User: The target is UPF0201 protein DRN14_06465, from Candidatus Thermoplasmatota.

Target sequence: MKMCMVKIRIRAPLWPTEDPRAVEEAIRNIFPDAVIRVGEGYVEGVSESLENLRELLRRERIRDAVREALRRCVRGDRIVFEFNKQAATVGRFSLGVGNVPLGDVEVEISGADPEEIIEYLTGKEKAKEKRSDYV

Starting binder: GKEKAFKKFLKALKEFYKSIKDKEVKKEIKEIYDKLKKNGKKYIKSKDFAKKMSKLNKLAFKKYGPLEPLNKLQKILQKSFYRPPQ

Predicted structure:
């Protein structure tokens, strides 16, 4: 399924005790195409691709748990959720549960139907095209 | 005051050091501790401190996942030295 026309807005708190480059890295580990801006007390990003997040959910084997959680994160015509900043610094995706000292990274996904977005991110492959014609 | 919080932070950092077995994480904790002892509490507001704390957070999380000692360090800093960003 090709997920066209999504807009992904990303915002993370930036404490004075944090290196801005580390927060940028956390964001880009999840959304590699993010265009990043650093401001007073925050790091923001804009992305248009869910491909890397989809792959992380598959590789970490968390698709079912994240599907259920994201259904609870639908806000009208968009999805709003948080992910763990510290886990992201090491390339892992973990939905934020709140109440962490450095805060979590907030994400807003819009531009497509929330149910289609959730299915794209967490749906299992029902059939794979075989590359069996390779010799 | 800030001097009491600084002593609390140094104590928490030393306790974290003792609780860790990984040599790379222990080395980073010790480097931060040594710089704080040398430069005093003003080091906390430096960019170098921020860089070293971020490195420590990443190294420790990579090895151990979430750790309460890391959270304790940040809570001391937030309570006594900084306000939350908006």
């Amino acid at each position: 399924m090709k997920m066209c026309m999504v807009k992904i807005r990303i915002r993370a708190p930036l404490w004075p005790t944090e290196d801005p480059r580390a927060v940028e890295e956390a964001i880009r580990n999840i959304f590699p195409d993010a265009v990043i801006r650093v401001g007073e007390g925050y790091v923001e990003g804009v992305s248009e691709s869910l491909e890397n997040l989809r792959e992380l959910l598959r590789r970490e084997r968390i698709r079912d748990a994240v599907r259920e959680a994201l259904r609870r994160c639908v806000r009208g015509d968009r999805i709003v959720f948080e992910f763990n900043k510290q886990a992201a610094t090491v390339g892992r995706f973990s939905l934020g549960v709140g109440n962490v000292p450095l805060g979590d990274v907030e994400v807003e996904i819009s531009g497509a139907d929330p149910e289609e977005i959730i299915e794209y991110l967490t749906g299992k492959e029902k059939a794979k095209e075989k590359r069996s014609d390779y010799v | 005051g800030k001097e009491k919080a600084f002593k609390k932070f140094l104590k928490a950092l030393k306790e974290f050091y003792k609780s860790i077995k990984d040599k790379e994480v222990k080395k980073e904790i010790k480097e931060i501790y040594d710089k704080l002892k040398k430069n005093g509490k003003k080091y906390i507001k430096s960019k170098d401190f921020a860089k070293k704390m971020s490195k420590l957070n990443k190294l420790a999380f990579k090895k151990y996942g979430p750790l309460e000692p890391l959270n304790k360090l940040q809570k001391i800093l937030q309570k006594s030295f900084y306000r939350p960003p908006q």

Reply: All structures and binding effects here are computed, and none has been tested experimentally.

User: With the starting binder as the template, what does K58M+Q78K do?

Reply: Predicted binding is greatly reduced. In binder helix 4, K58 forms a salt bridge with target E25, which neutral methionine cannot keep. In helix 5, K78 retains the hydrogen bond to target P101's backbone but loses the packing against that proline. Either loss could be responsible.

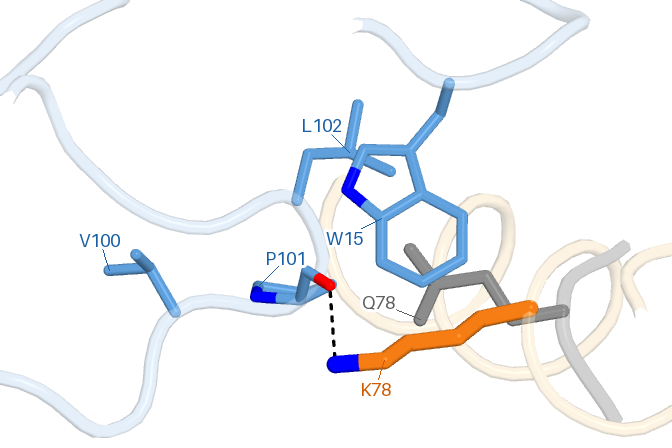
Q78K beside target W15, P101 and L102, with the old side chain gray, the new one orange and target residues blue. Throughout, dashed lines are the polar contacts of just the one model drawn; the text goes by what most predictions agree on, which may be fewer bonds.

User: What about N71A, in helix 5?

Reply: It is predicted to bind worse. Both side chains touch target P101, so the contacts offer no clear explanation.

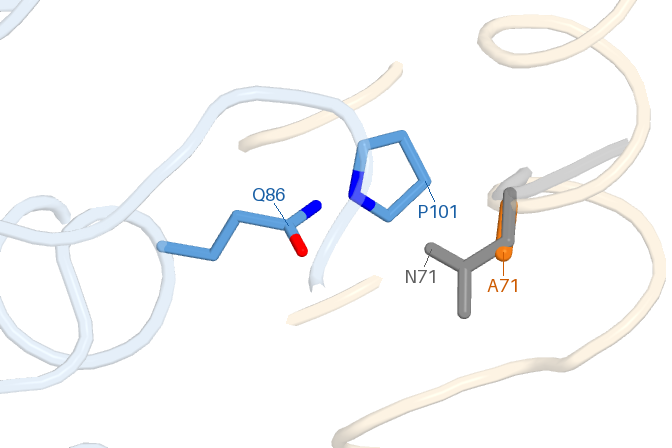
N71A with target Q86 and P101.

User: And A50S+Q74E?

Reply: The pair is predicted to be tolerated, and the template stays. In helix 4, S50 gives up alanine's contact with target E18 but hydrogen-bonds to target P16's backbone. E74, in helix 5, preserves glutamine's hydrogen bond to target T17 and its packing against P101 and L102.

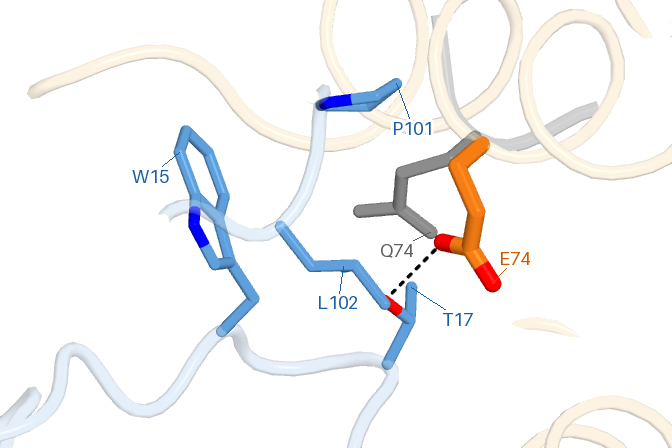
Q74E with target W15, T17, P101 and L102.

User: How does F61Y+Q86R fare?

Reply: Predicted binding is essentially unchanged, so neither change is kept. Tyrosine in helix 4 covers target Q86, A87 and V90 as phenylalanine does, suggesting either ring suits this patch. The binder's own residue 86, at its tail, only grazes the target before and after.

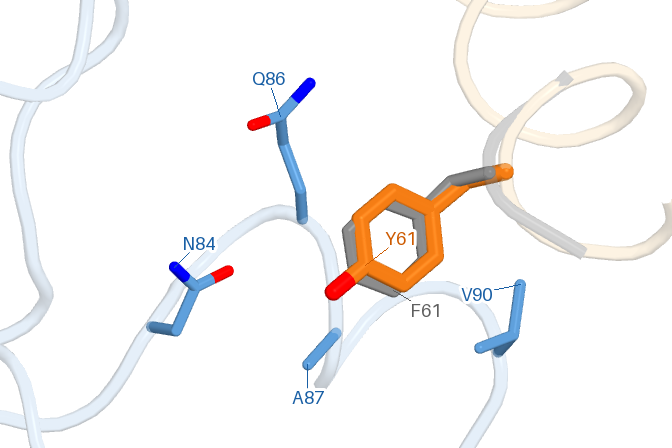
F61Y with target Q86, A87 and V90.

User: What happens with F61N+P84W?

Reply: This candidate is computed to be very unfavorable. Small, polar N61 loses the ring's packing, and in the tail W84 abandons proline's contact with target W15. Binder K58 and K62 also lose their contacts with target T89 and V90. Both changes plausibly cost nonpolar contact.

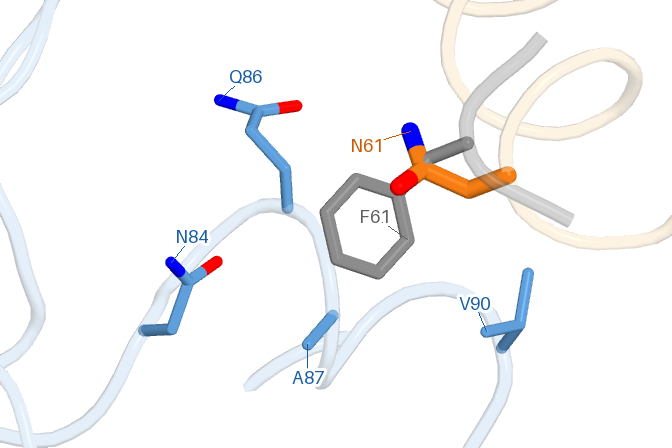
F61N with target Q86, A87 and V90.

User: What of K75R+K79Y, both in helix 5?

Reply: Predicted binding is improved, and this becomes the template. R75 rests against target P101 as lysine does, while position 79 makes no lasting target contact in either form. The contacts do not explain the gain, and neither change can be credited alone.

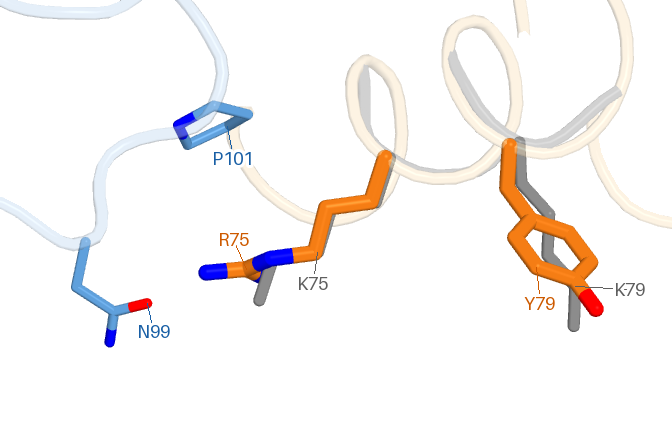
K75R+K79Y with target N99 and P101.

User: And F61V+K62M, in helix 4?

Reply: It is predicted to bind much worse. Valine still meets target Q86 and V90 but misses A87, and binder K58 loses target T89. M62 keeps lysine's contact with V90. Valine may be too small to replace the ring, though the methionine could also contribute.

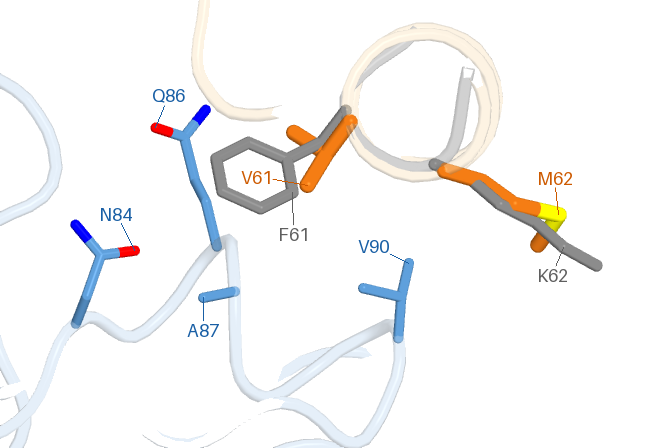
F61V+K62M with target Q86, A87 and V90.

User: What does S54H+L70E do?

Reply: It is predicted to be severely damaging, and no reliable bound arrangement emerges, so new contacts cannot be described. In the template, S54 in helix 4 hydrogen-bonds to target D19's backbone, and L70 in helix 5 brushes target Q86. Histidine might crowd the serine's site, or glutamate might suit the leucine's surroundings poorly.

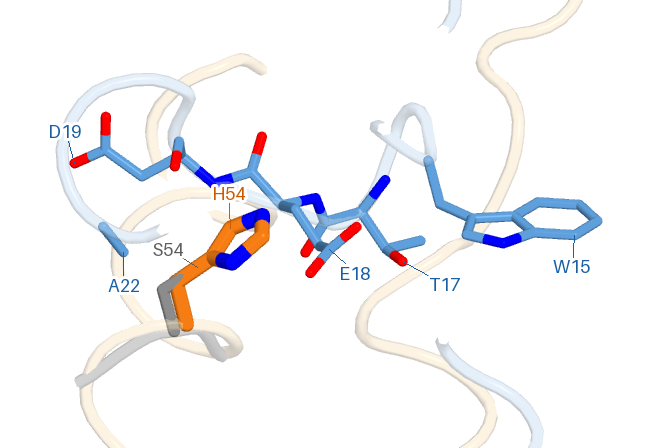
S54H laid onto the earlier design's pose, with target T17, E18 and D19.

User: How about K62R+L70Q?

Reply: Predicted binding is sharply reduced. R62 still lies against target V90, and Q70 skims target Q86 as leucine does. These similar contacts leave the drop unexplained.

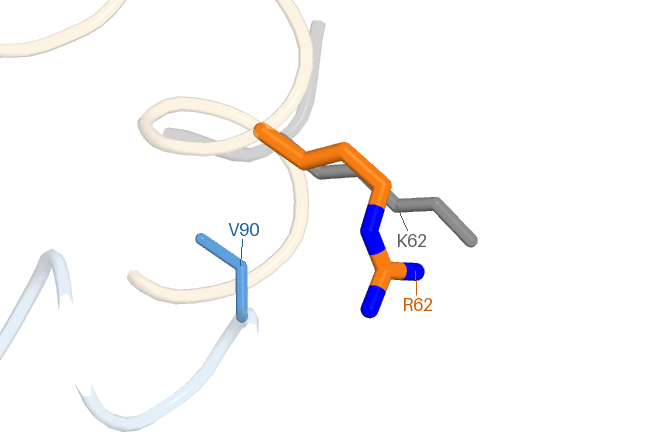
K62R with target V90.

User: What about Q74N alone?

Reply: The change is predicted to be advantageous and joins the template. The shorter amide loses the hydrogen bond to target T17 while staying against P101 and L102. That bond therefore seems dispensable, though the contacts do not show why asparagine does better.

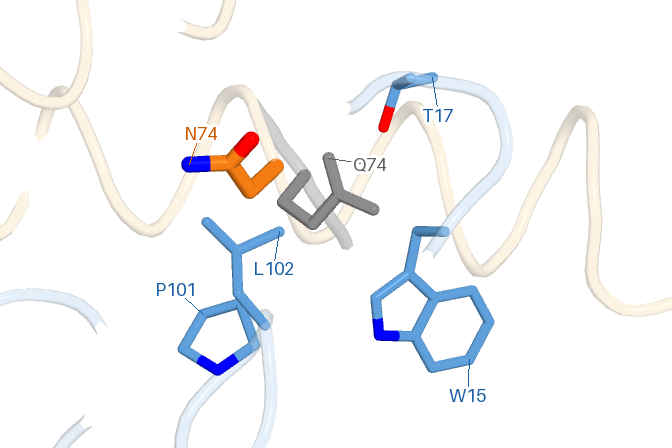
Q74N with target W15, T17, P101 and L102.

User: And N57R+Y82F?

Reply: This candidate is predicted to bind better, and both changes carry forward. In helix 4, N57 only grazes target Q86 and L102. Arginine, longer and rich in hydrogen-bond donors, bonds to target T17's side chain and backbone and lies against L102. Binder S54 also gains packing with target D19. In the tail, F82 keeps tyrosine's contacts with target P16 and T17. Arginine is the likelier cause, but is not tested alone.

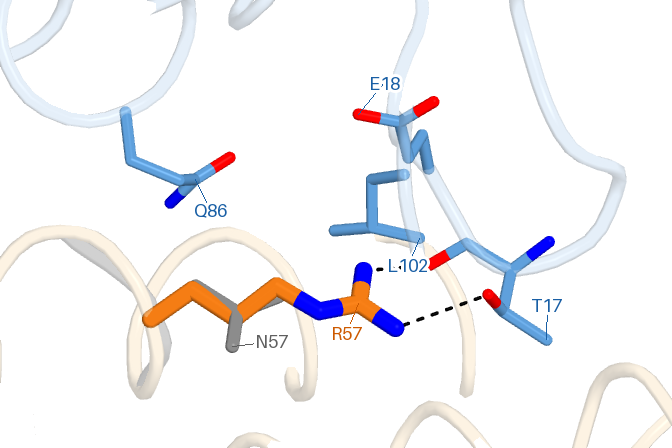
N57R with target T17, E18, Q86 and L102.

User: What does Q78D do?

Reply: Predicted binding is about the same, so Q78 stays. Aspartate keeps the contact with target W15, leaves P101 and hydrogen-bonds to L102's backbone instead. One backbone bond may compensate for the other.

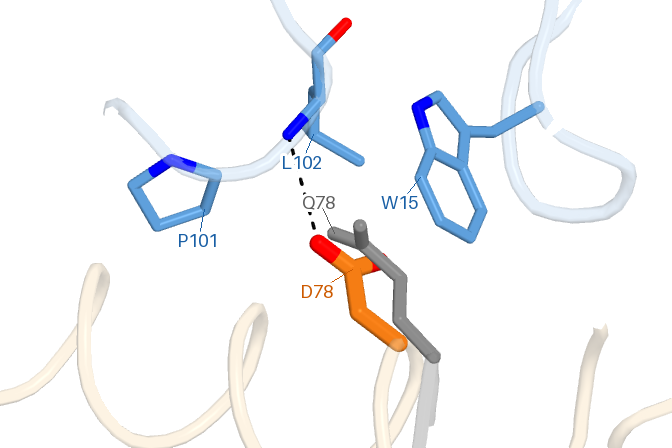
Q78D with target W15, P101 and L102.

User: And combined, as L70V+Q78D?

Reply: Together they are computed to be strongly unfavorable. Position 70 goes from no lasting contact to brushing target Q86, while D78 touches P101 without the W15 contact or a backbone bond. Binder R57 trades its hydrogen bonds to target T17 for a salt bridge with E18 and contacts with Q86. Since Q78D alone is tolerated, valine or the combination may be shifting the interface.

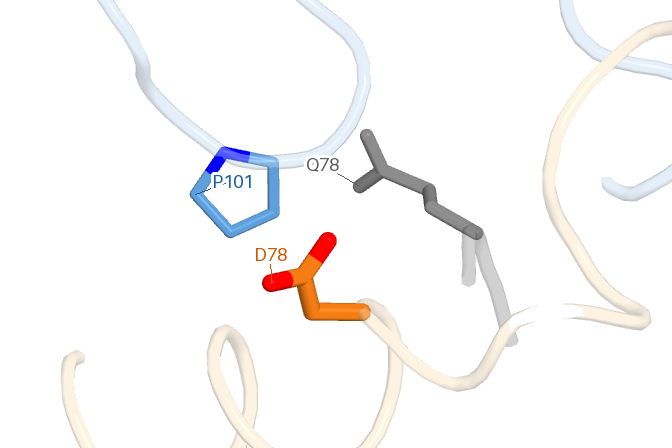
Q78D with target P101, the old binder laid onto the new pose.

User: How does A50L+N71L fare?

Reply: Predicted binding is heavily reduced. L50 adds target D19 to alanine's contacts with T17 and E18, but binder S54 loses both its hydrogen bond and its packing with D19. L71 still touches target P101. The bulk at 50 may displace the serine, although N71L could share the cost.

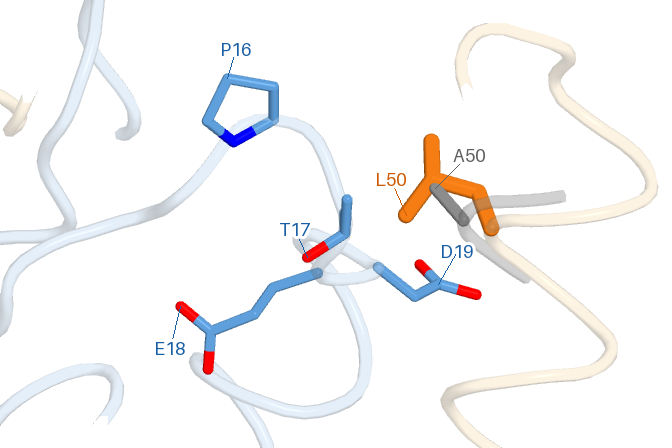
A50L with target P16, T17, E18 and D19.

User: What about K41I, in helix 3?

Reply: It is predicted to be tolerated, with no gain to keep. Neither side chain makes a lasting target contact.

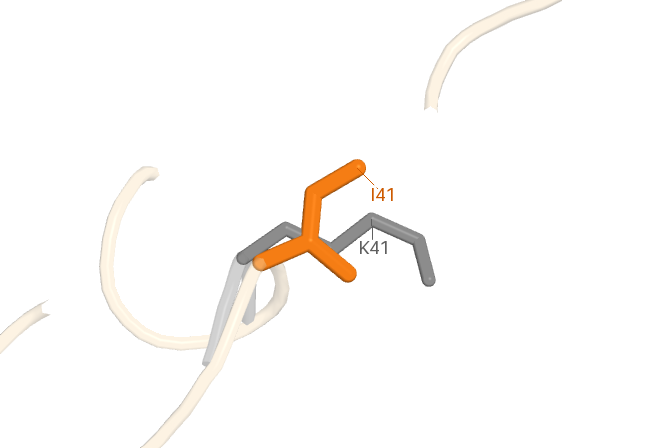
K41I, with no target residue close enough to draw.

User: And K42N+Q78D?

Reply: Predicted binding is effectively unchanged, and the template stands. Position 42, in helix 3, stays off the interface. D78 again keeps target W15 and swaps P101 for a bond to L102's backbone, while binder N71 loses its contact with P101.

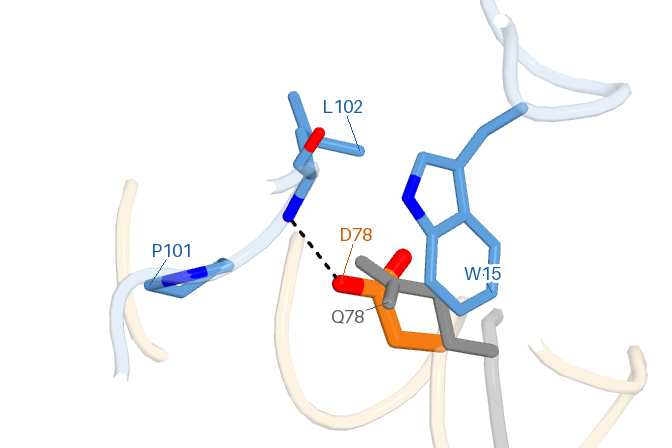
Q78D with target W15, P101 and L102.

User: What happens with K41I+L70V?

Reply: The pair is predicted to be tolerated and is not adopted. Neither position engages the target before or after. This suggests that the drop with L70V+Q78D comes from that combination rather than from valine itself.

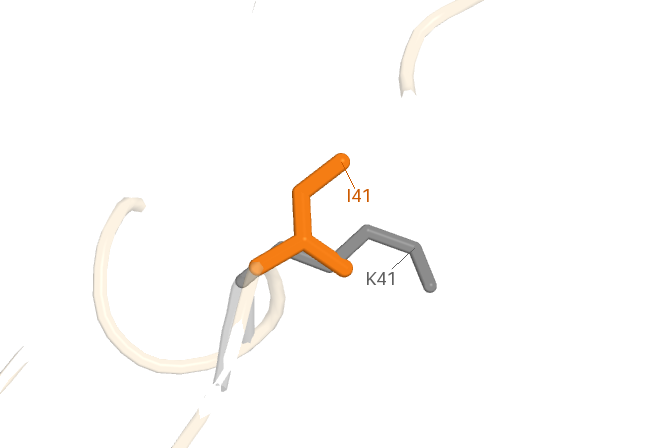
K41I, with no target residue near enough to show.

User: Which design is best overall?

Reply: The template carrying N57R+Q74N+K75R+K79Y+Y82F is predicted to bind far better than the starting binder, with a confidently modeled interface.

Final binder: GKEKAFKKFLKALKEFYKSIKDKEVKKEIKEIYDKLKKNGKKYIKSKDFAKKMSKLRKLAFKKYGPLEPLNKLNRILQYSFFRPPQ

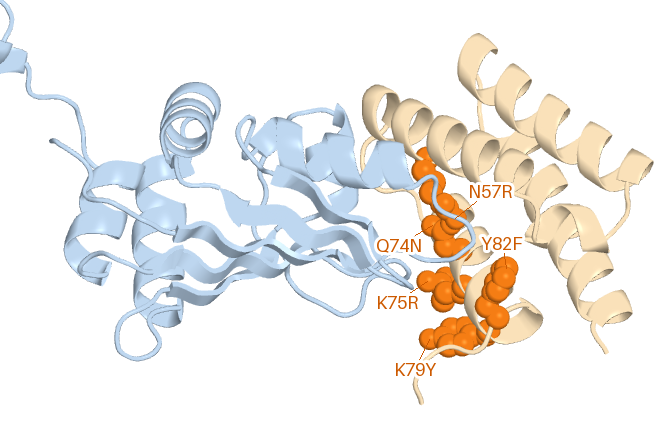
The whole final complex, with the target pale blue, the binder pale orange and side chains that differ from the start as orange spheres.

User: What does this target want from a binder?

Reply: The predictions favor an interface carried by binder helices 4 and 5 and the tail. Against the target's W15 to D19 loop, they favor small residues at 50 and 54, with S54 bonding to D19's backbone, and a long donor, R57, reaching T17. Along the target's helices, they favor positive K58 opposite E25 and an aromatic ring at 61 over Q86, A87 and V90, with K62 alongside.

Around target P101 and L102, the favored binder residues are N71, N74, R75 (introduced with Y79) and a backbone-bonding glutamine or aspartate at 78. In the tail, a ring at 82 covers target P16 and T17, and P84 meets W15.

The predictions argue against alanine at 71 and against pairing V70 with D78. On the evidence of paired changes only, they also discourage bulk at 50 or 54, losing the charge at 58, a small side chain at 61, replacing K62 or P84, and polar residues at 70.